The target is bacterial holo-[acyl-carrier-protein] synthase: MIHLSIETKKLKDIGKIQKEINDFFTKREQTENQITLAGKLAAKDAFLKGIGIEQPTDFYKKVEIDKMPSGRPFIRILDSNLSQQLSEYKISISISHTKEEAAAICIRYK

The starting binder is a nanobody, numbered sequentially along its chain: QVQLVESGGGLVQPGRSLRLSCAASGYTISNDDMAWYRQAPGKQRELVASIDDDGNAEYADSVKGRFTISRDNGKNTVYLQMNSLKPEDTAVYYCNVMFNGYWGQGTQVTVSS

Predicted complex (target, then binder):
Amino acid sequence: MIHLSIETKKLKDIGKIQKEINDFFTKREQTENQITLAGKLAAKDAFLKGIGIEQPTDFYKKVEIDKMPSGRPFIRILDSNLSQQLSEYKISISISHTKEEAAAICIRYK
Amino acid sequence: QVQLVESGGGLVQPGRSLRLSCAASGYTISNDDMAWYRQAPGKQRELVASIDDDGNAEYADSVKGRFTISRDNGKNTVYLQMNSLKPEDTAVYYCNVMFNGYWGQGTQVTVSS
């Protein structure tokens, strides 16, 4: 079974995210520019929505968006309980940007 | 519990080779994408090479053509063959189960004359 989630973030809202960067991103993620951070946040929201997390605020730092050597993004689950719950699944993400928004797709499958 | 143990690091002269090993215990890696990261002093940890469960590998541009990642699922082990080593390859190398938070303690590689 394949589960798909889609989320977007408006680039105009990034200033607020930057002020609270420690609430949304790991230390490793915080070196990125605002466009990249918007994409990462969209990806985190797509992932968390897809697994039924009602209050994502407590989970943003339990996951990390990183890049393959090719530049292709992926999600790393830092929380051991969450990682074990999802151990049978593969998770794939894709991130894109326009001038106005960042969008992310999260696909979860076996 | 889950343990990843890296080995094979050391001090070598430029142009030489090293082979790193990462042995997993408490966790079967055969269905996971695996990675080697490295961290030089004062720098962020960077992804060097990855290998998926089918054996397809990707490499950072800085090591492409010199490093080869491989896996032996029967030994629950991942390898990094590092050829033509340069001083800029000096770092602590970490093994990682790519899509979760399992990391080894790292092994030091120092390339110096």
């Amino acid at each position: 079974m394949i589960h798909l989630s889609i989320e977007t973030k408006k680039l105009k809202d990034i200033g607020k995210i930057q002020k609270e960067i420690n609430d949304f991103f790991t230390k490793r993620e915080q070196t990125e520019n605002q466009i990249t951070l918007a994409g990462k946040l969209a990806a985190k929201d797509a992932f968390l929505k897809g697994i039924g997390i009602e209050q994502p605020t407590d989970f943003y730092k339990k996951v990390e968006i990183d890049k393959m050597p090719s530049g292709r993004p992926f999600i790393r689950i830092l929380d051991s309980n969450l990682s074990q719950q999802l151990s049978e699944y593969k998770i794939s993400i894709s991130i894109s940007h326009t001038k106005e928004e960042a969008a992310a797709i999260c696909i979860r499958y076996k | 519990q889950v343990q990843l143990v890296e080995s094979g690091g050391g001090l070598v002269q430029p142009g030489r080779s090293l082979r790193l090993s990462c042995a997993a215990s408490g966790y079967t890696i055969s269905n996971d994408d695996m990675a080697w990261y490295r961290q030089a002093p004062g720098k962020q940890r960077e992804l060097v090479a990855s290998i998926d469960d089918d054996g397809n590998a990707e490499y950072a541009d800085s090591v492409k053509g010199r490093f080869t990642i491989s896996r032996d699922n029967g030994k629950n082990t991942v390898y990094l063959q590092m050829n033509s080593l340069k001083p800029e390859d000096t770092a602590v190398y970490y093994c990682n189960v790519m899509f979760n938070g399992y990391w080894g303690q790292g092994t030091q590689v120092t390339v110096s004359s």

All structures and outcomes here are computed, with the effect of each substitution inferred from a modelled interface rather than measured.

## Candidate 1: F99K

The substitution is F99K, in CDR3, and the predicted call is improved binding. The binder's F99 packs against target F74 and shares a backbone hydrogen bond with target I77. Lysine keeps that bond and gives up the packing. The contacts do not explain the gain, though they suggest that the aromatic ring is dispensable. This candidate becomes the parent, the design on which the next substitutions are made.

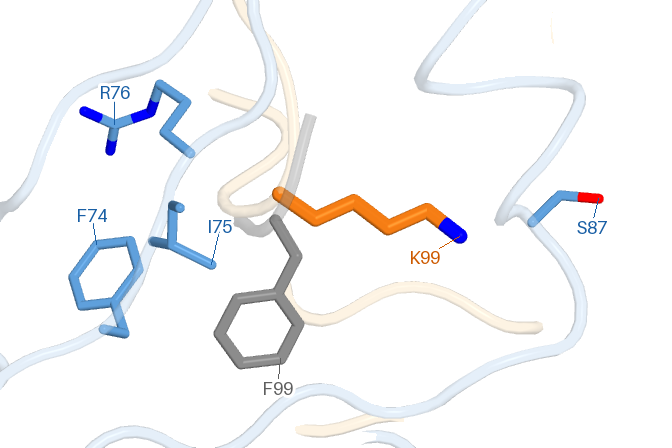
F99K near target F74, I75, R76 and S87, with the old side chain in gray, the new one in orange and target residues in blue. These views use one predicted model apiece and draw its polar contacts as dashes; the text goes by what most predictions agree on, which may be fewer bonds.

## Candidate 2: K99Y

If you make K99Y, predicted binding drops sharply. The parent's K99 bonds to target I77 through its backbone, but the tyrosine variant has no reliable pose to compare. A rigid ring may suit this site less well than a flexible, charged chain. The parent keeps K99.

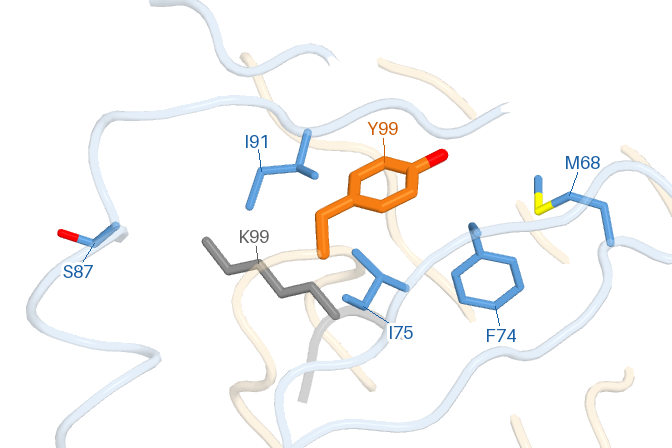
K99Y with target M68, F74, I75, S87 and I91.

## Candidate 3: E58R and Y59K

With E58R and Y59K in CDR2, the nanobody is predicted to bind far worse. The parent's E58 lies against target M68 and P69, hydrogen-bonds to S70 and forms a salt bridge with R72, while binder Y59 only grazes P69. The variant cannot be placed with confidence. Putting a positive charge opposite R72 is a plausible cause, but the two substitutions are not separated, and neither is kept.

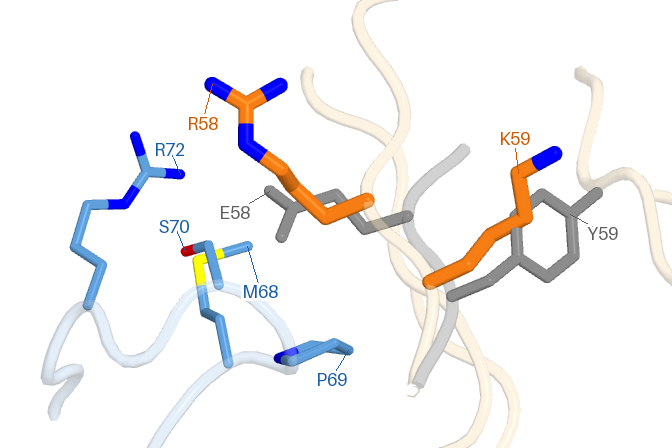
E58R and Y59K with target M68, P69, S70 and R72.

## Candidate 4: K99A

K99A is likely a setback for predicted binding. Alanine preserves the backbone hydrogen bond to target I77, so that bond alone cannot account for lysine's advantage. The length or charge of the side chain probably contributes, and K99 stays.

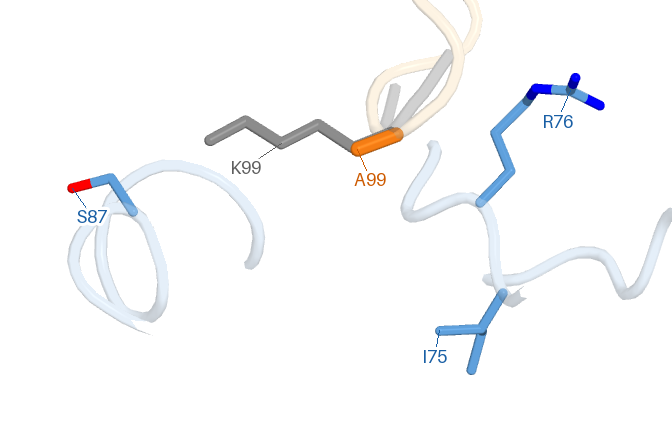
K99A with target I75, R76 and S87.

## Candidate 5: D53G

Predicted engagement of the target is essentially unchanged by D53G. In CDR2, D53 forms a salt bridge with target K90, whereas glycine makes no lasting contact. The bridge seems to add little in this pose, perhaps because exposed charges are nearly as well satisfied by water. The parent retains D53.

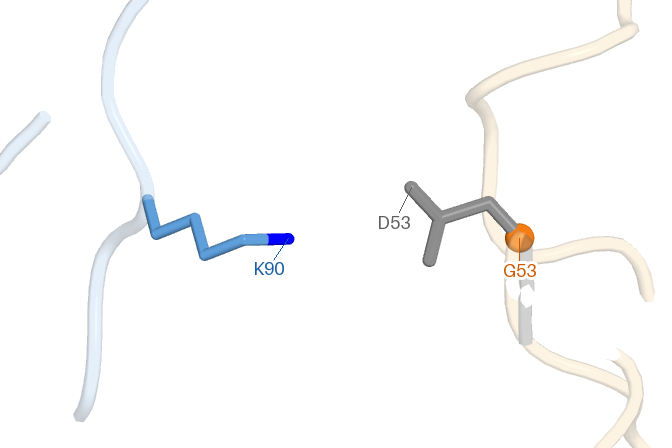
D53G with target K90.

## Candidate 6: N96F

For N96F, the computed verdict is a severely impaired binder. N96, at the base of CDR3, only brushes target R76, and with phenylalanine no dependable pose emerges. The large ring may crowd the interface or disturb the loop, so a light contact need not mean there is room to fill. N96 stays.

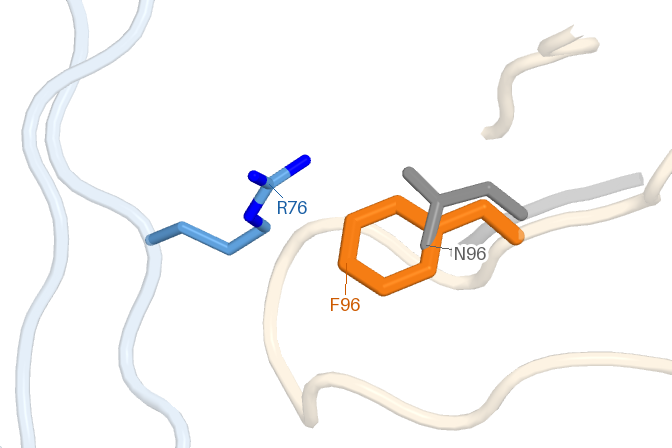
N96F with target R76.

## Candidate 7: S50D and Y59M

The substitutions are S50D and Y59M, in CDR2, and the predicted call is greatly weakened binding. The parent's S50 sits at the edge of contact with target M68 and P69, as Y59 does with P69. The variant's pose is uncertain. A carboxylate beside those nonpolar residues could be costly, though the methionine may also matter. Both are dropped.

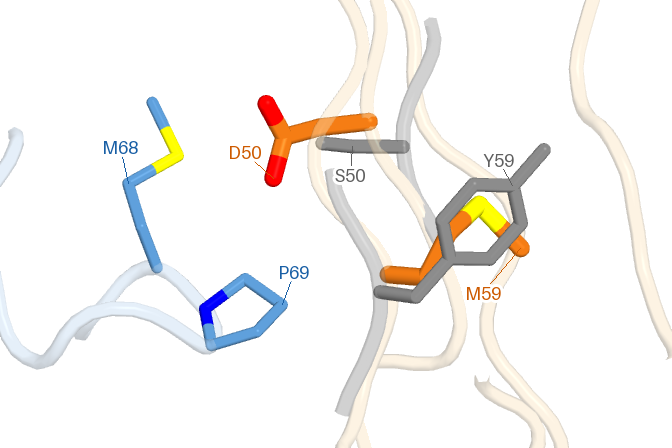
S50D and Y59M with target M68 and P69.

## Candidate 8: K99L

Make K99L, and predicted binding falls steeply. No trustworthy pose remains to show whether the backbone bond to target I77 survives. Phenylalanine, tyrosine, alanine and leucine all trail lysine, which suggests that this position wants a long chain with a positive tip more than hydrophobic bulk. The parent is unchanged.

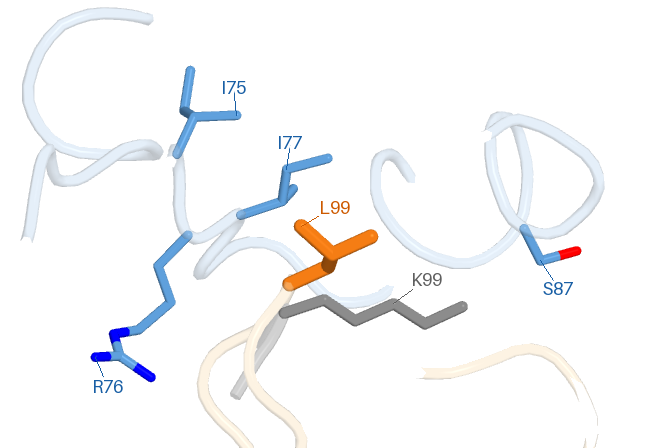
K99L with target I75, R76, I77 and S87.

## Candidate 9: G101L

The G101L variant is predicted to bind worse. In the parent's CDR3, G101 makes only glancing contact with target R76, I77 and L78. Leucine packs against L78, D79 and S80, yet the extra contact does not pay. Glycine may allow a backbone shape or close approach that leucine hinders, and it is retained.

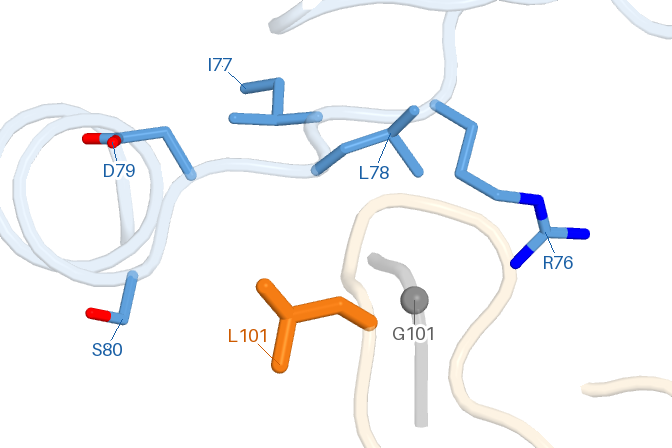
G101L with target R76, I77, L78, D79 and S80.

## Candidate 10: Y27Q and Y59F

Y27Q in CDR1 with Y59F in CDR2 is likely an improvement in predicted binding. Position 27 has no stable target contact before or after, and position 59 still just skims target P69. The changes lie elsewhere: binder N31 gains a backbone hydrogen bond to target K90, and framework L47 packs against target F74, while binder M98 loses its backbone bond to target R76. The benefit appears indirect and cannot be assigned to either substitution. Both enter the new parent.

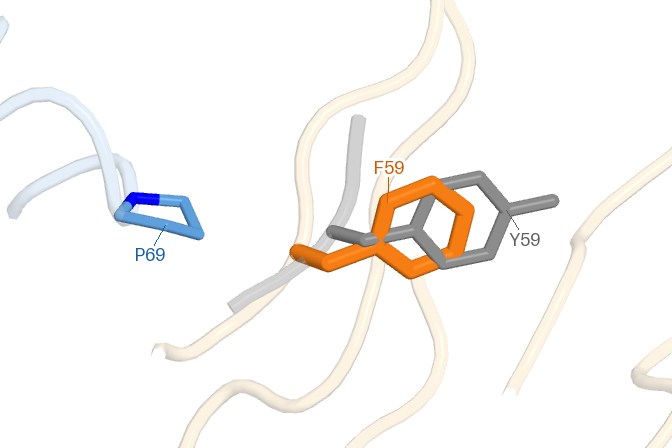
Y59F with target P69.

## Candidate 11: K99R

With K99R, modelled engagement holds about steady. In the current parent, K99 hydrogen-bonds to the backbone of target L86, S87 and Y89, alongside its own backbone bond with I77. Arginine keeps the bonds to I77, L86 and Y89 and packs against S87. Both side chains can donate hydrogen bonds to the carbonyls around this helix end, which may explain the tie.

Elsewhere, binder M98 regains its bond to target R76, while the contacts of binder N31, L47 and W103 with target K90, F74 and R76, respectively, disappear. The parent keeps lysine.

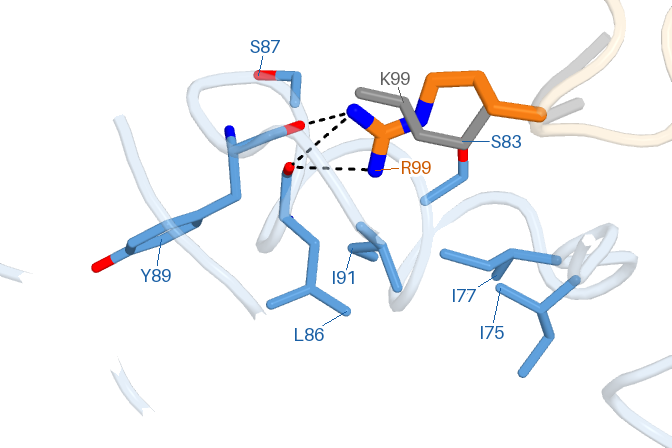
K99R with target I75, I77, S83, L86, S87, Y89 and I91.

## Candidate 12: D33P and K99R

For D33P with K99R, the computed verdict is an improved binder. In CDR1, D33 hardly reaches target K90, whereas proline packs against target M68. R99 bonds to I77, L86 and Y89 as lysine did, loses the bond to S87 and now packs against target I75, I77 and I91.

The whole pose shifts. Binder Q27 and T28 settle against target S87, and binder N31 hydrogen-bonds to its backbone. In exchange, N31 loses its backbone bond to target K90, framework Y37 its bond to target D66, and L47 its packing on target F74.

Since K99R alone is neutral in the same parent, D33P appears to make the difference, although it may need the arginine. Proline offers M68 a nonpolar surface and may also stiffen the loop. Both substitutions are carried forward.

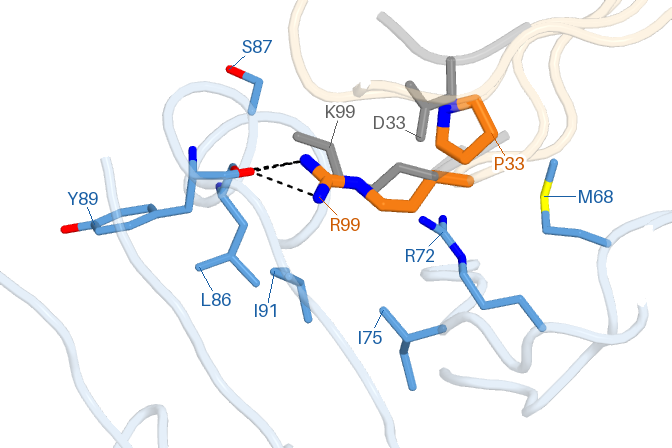
K99R and D33P with target M68, R72, I75, L86, S87, Y89 and I91.

## Candidate 13: D52E and R99I

The substitutions are D52E in CDR2 and R99I in CDR3, and the predicted call is much weaker binding. E52 preserves the salt bridge that D52 makes with target R72. I99 keeps only the backbone bond with target I77, losing arginine's packing and its bonds to L86 and Y89.

The pose moves, and CDR1 leaves target S87 as binder Y37 bonds to target D66 and R76. Losing arginine is the likelier cause given earlier results at 99, but D52E is not tested alone. Neither is kept.

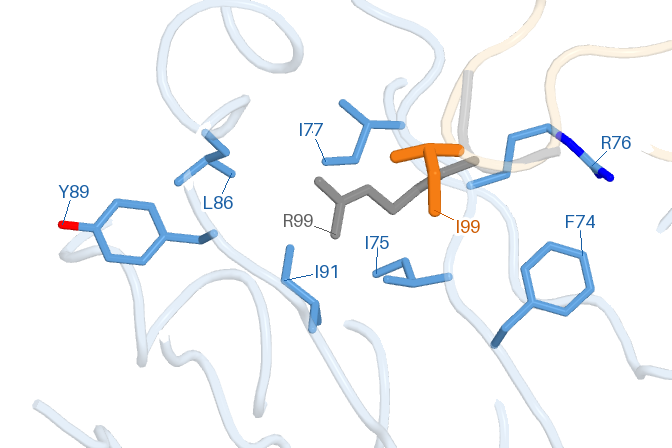
R99I with target F74, I75, R76, I77, L86, Y89 and I91.

## Candidate 14: F59Y

If you restore tyrosine with F59Y, predicted binding stays about level. Neither ring makes a persistent target contact in this pose, so the hydroxyl seems unimportant here. F59 remains in the parent.

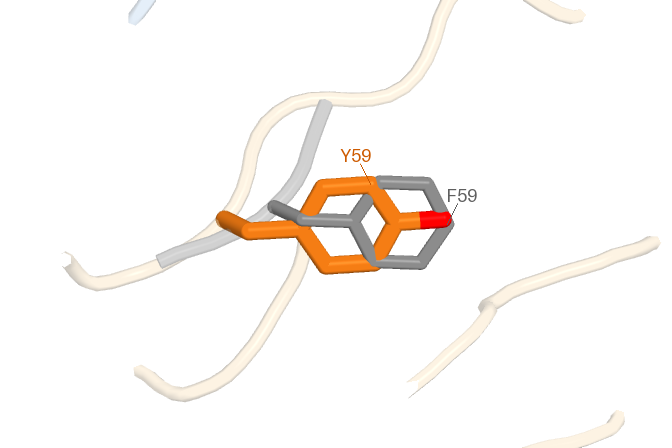
F59Y, with no target residue near enough to draw.

## Candidate 15: D54G

The D54G variant is predicted to bind far worse. D54, in CDR2, forms a salt bridge with target K90, and glycine offers no replacement. The pose shifts, CDR1 loses its hold on target S87, and binder Y37 again bonds to target D66 and R76. This bridge may help hold the parent's orientation, though glycine could also loosen the loop. D54 stays.

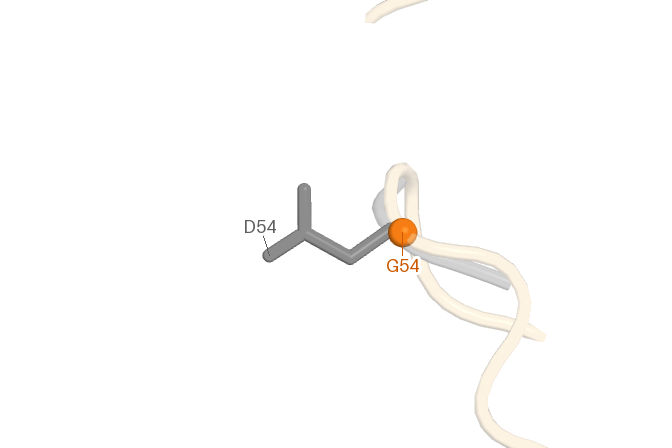
D54G, with the old binder laid onto the new pose and no target residue near enough to draw.

## Candidate 16: N31S and D53S

N31S with D53S is likely a major setback for predicted binding. The parent's N31 hydrogen-bonds to the backbone of target S87 and E88 and packs against Y89 and K90. Its D53 now forms salt bridges with target R72 and K90, plus a backbone bond to K90. Neither serine holds a contact, and as the pose changes, binder Q27, T28 and P33 lose their packing.

D53 was dispensable in candidate 5, but it has more partners in this pose, so either substitution could be responsible. Both are discarded.

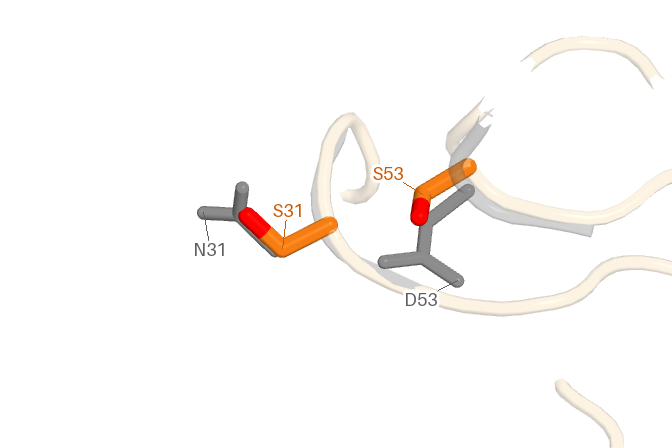
N31S and D53S, with the old binder laid onto the new pose and no target residue near enough to draw.

## Candidate 17: S50H and R99K

Predicted engagement wanes markedly with S50H and R99K. Binder S50 packs against target P69, while the larger histidine meets M68 instead. K99 bonds to target S83, S87 and Y89 but lacks arginine's backbone bond with I77 and its packing on I75, I77 and I91. The pose shifts, and CDR1 comes away from S87.

Histidine may crowd the interface, or this pose may depend on arginine even though lysine matched it earlier. The pair cannot distinguish these explanations, and the parent stands.

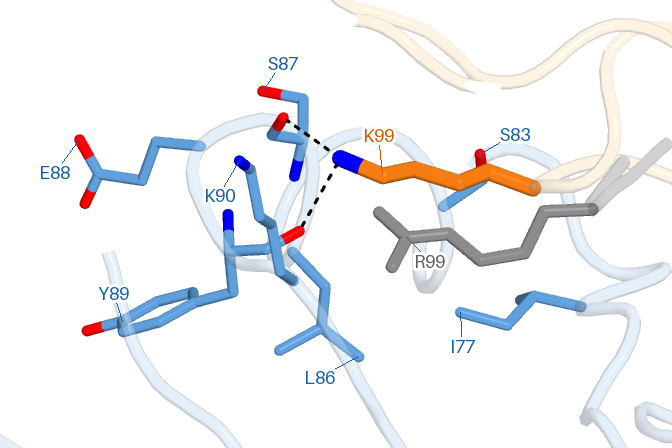
R99K with target I77, S83, L86, S87, E88, Y89 and K90.

## Candidate 18: N31Q

For N31Q, the computed verdict is a badly impaired binder. Glutamine carries the same amide one carbon farther out, yet keeps none of asparagine's contacts with target S87 through K90. The nanobody reorients, and its Q27, T28 and P33 lose their packing. This single substitution suggests that the amide's exact reach matters, so N31 is retained.

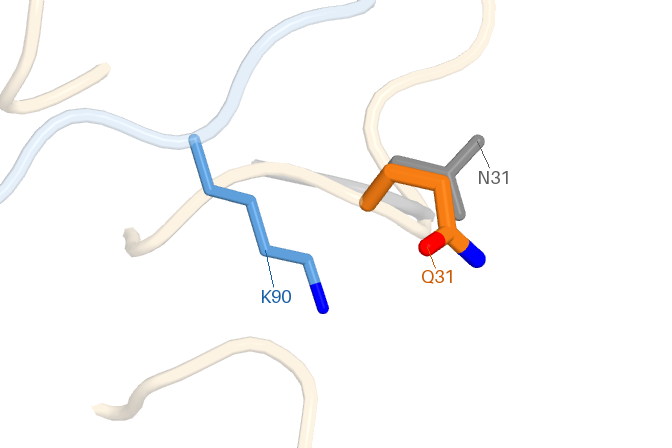
N31Q with target K90, the old binder laid onto the new pose.

## Candidate 19: N31S and R99A

The substitutions are N31S and R99A, and the predicted call is sharply weakened binding. S31 makes no lasting contact, and A99 keeps only the backbone bond with target I77. The pose shifts, again costing binder Q27, T28 and P33 their packing. Both original side chains grip the target backbone between L86 and Y89, so removing them probably releases that region, though their shares cannot be separated. Neither substitution is kept.

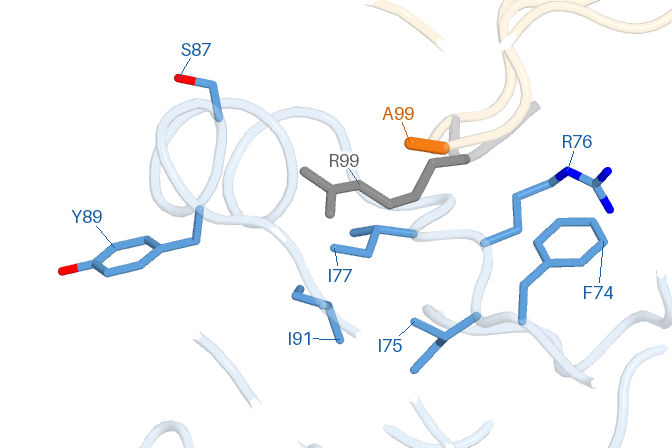
R99A with target F74, I75, R76, I77, S87, Y89 and I91.

## What the predictions favor

The best design is candidate 12, which carries Y27Q, D33P, Y59F and F99R. It has a confidently modelled interface and is predicted to bind far better than the starting nanobody.

Its sequence is: QVQLVESGGGLVQPGRSLRLSCAASGQTISNDPMAWYRQAPGKQRELVASIDDDGNAEFADSVKGRFTISRDNGKNTVYLQMNSLKPEDTAVYYCNVMRNGYWGQGTQVTVSS

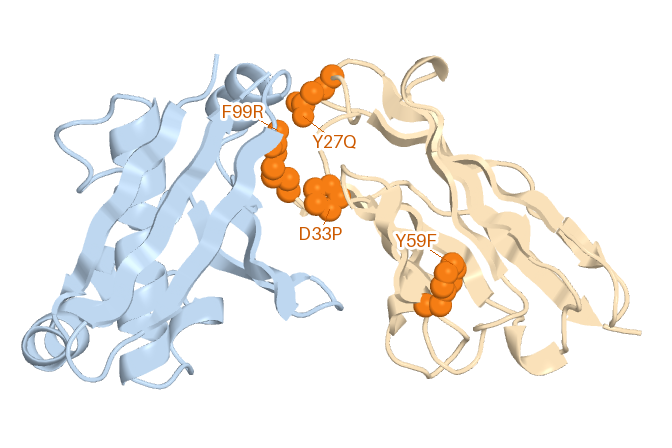
The final complex, with the target in pale blue, the binder in pale orange and side chains that differ from the start as orange spheres.

The predictions favor a binder that offers hydrogen bond donors to the target backbone from L86 to Y89. Binder position 99 does this best with a long, positive side chain, here an arginine that also packs against target I75, I77 and I91 while its backbone pairs with I77. Position 31 favors the short amide of asparagine, with binder Q27 and T28 resting on target S87 nearby.

The target's R72 and K90 are met by acidic side chains at binder positions 52 to 54, with the clearest evidence for D54. Its nonpolar M68, P69 and F74 are covered by binder P33, L47, S50 and M98, with E58 lying against target P69 and S70.

The predictions argue against aromatic, aliphatic or very short residues at 99, a longer amide at 31, removing the acid at 54, and added bulk at 96 or 101. Charge or bulk at 50 and a positive charge at 58 also look unfavorable, though each is seen only alongside another substitution. Extra contacts elsewhere, including the bonds from binder Y37 to target D66 and R76, do not appear to compensate when CDR1 loses its hold around target S87.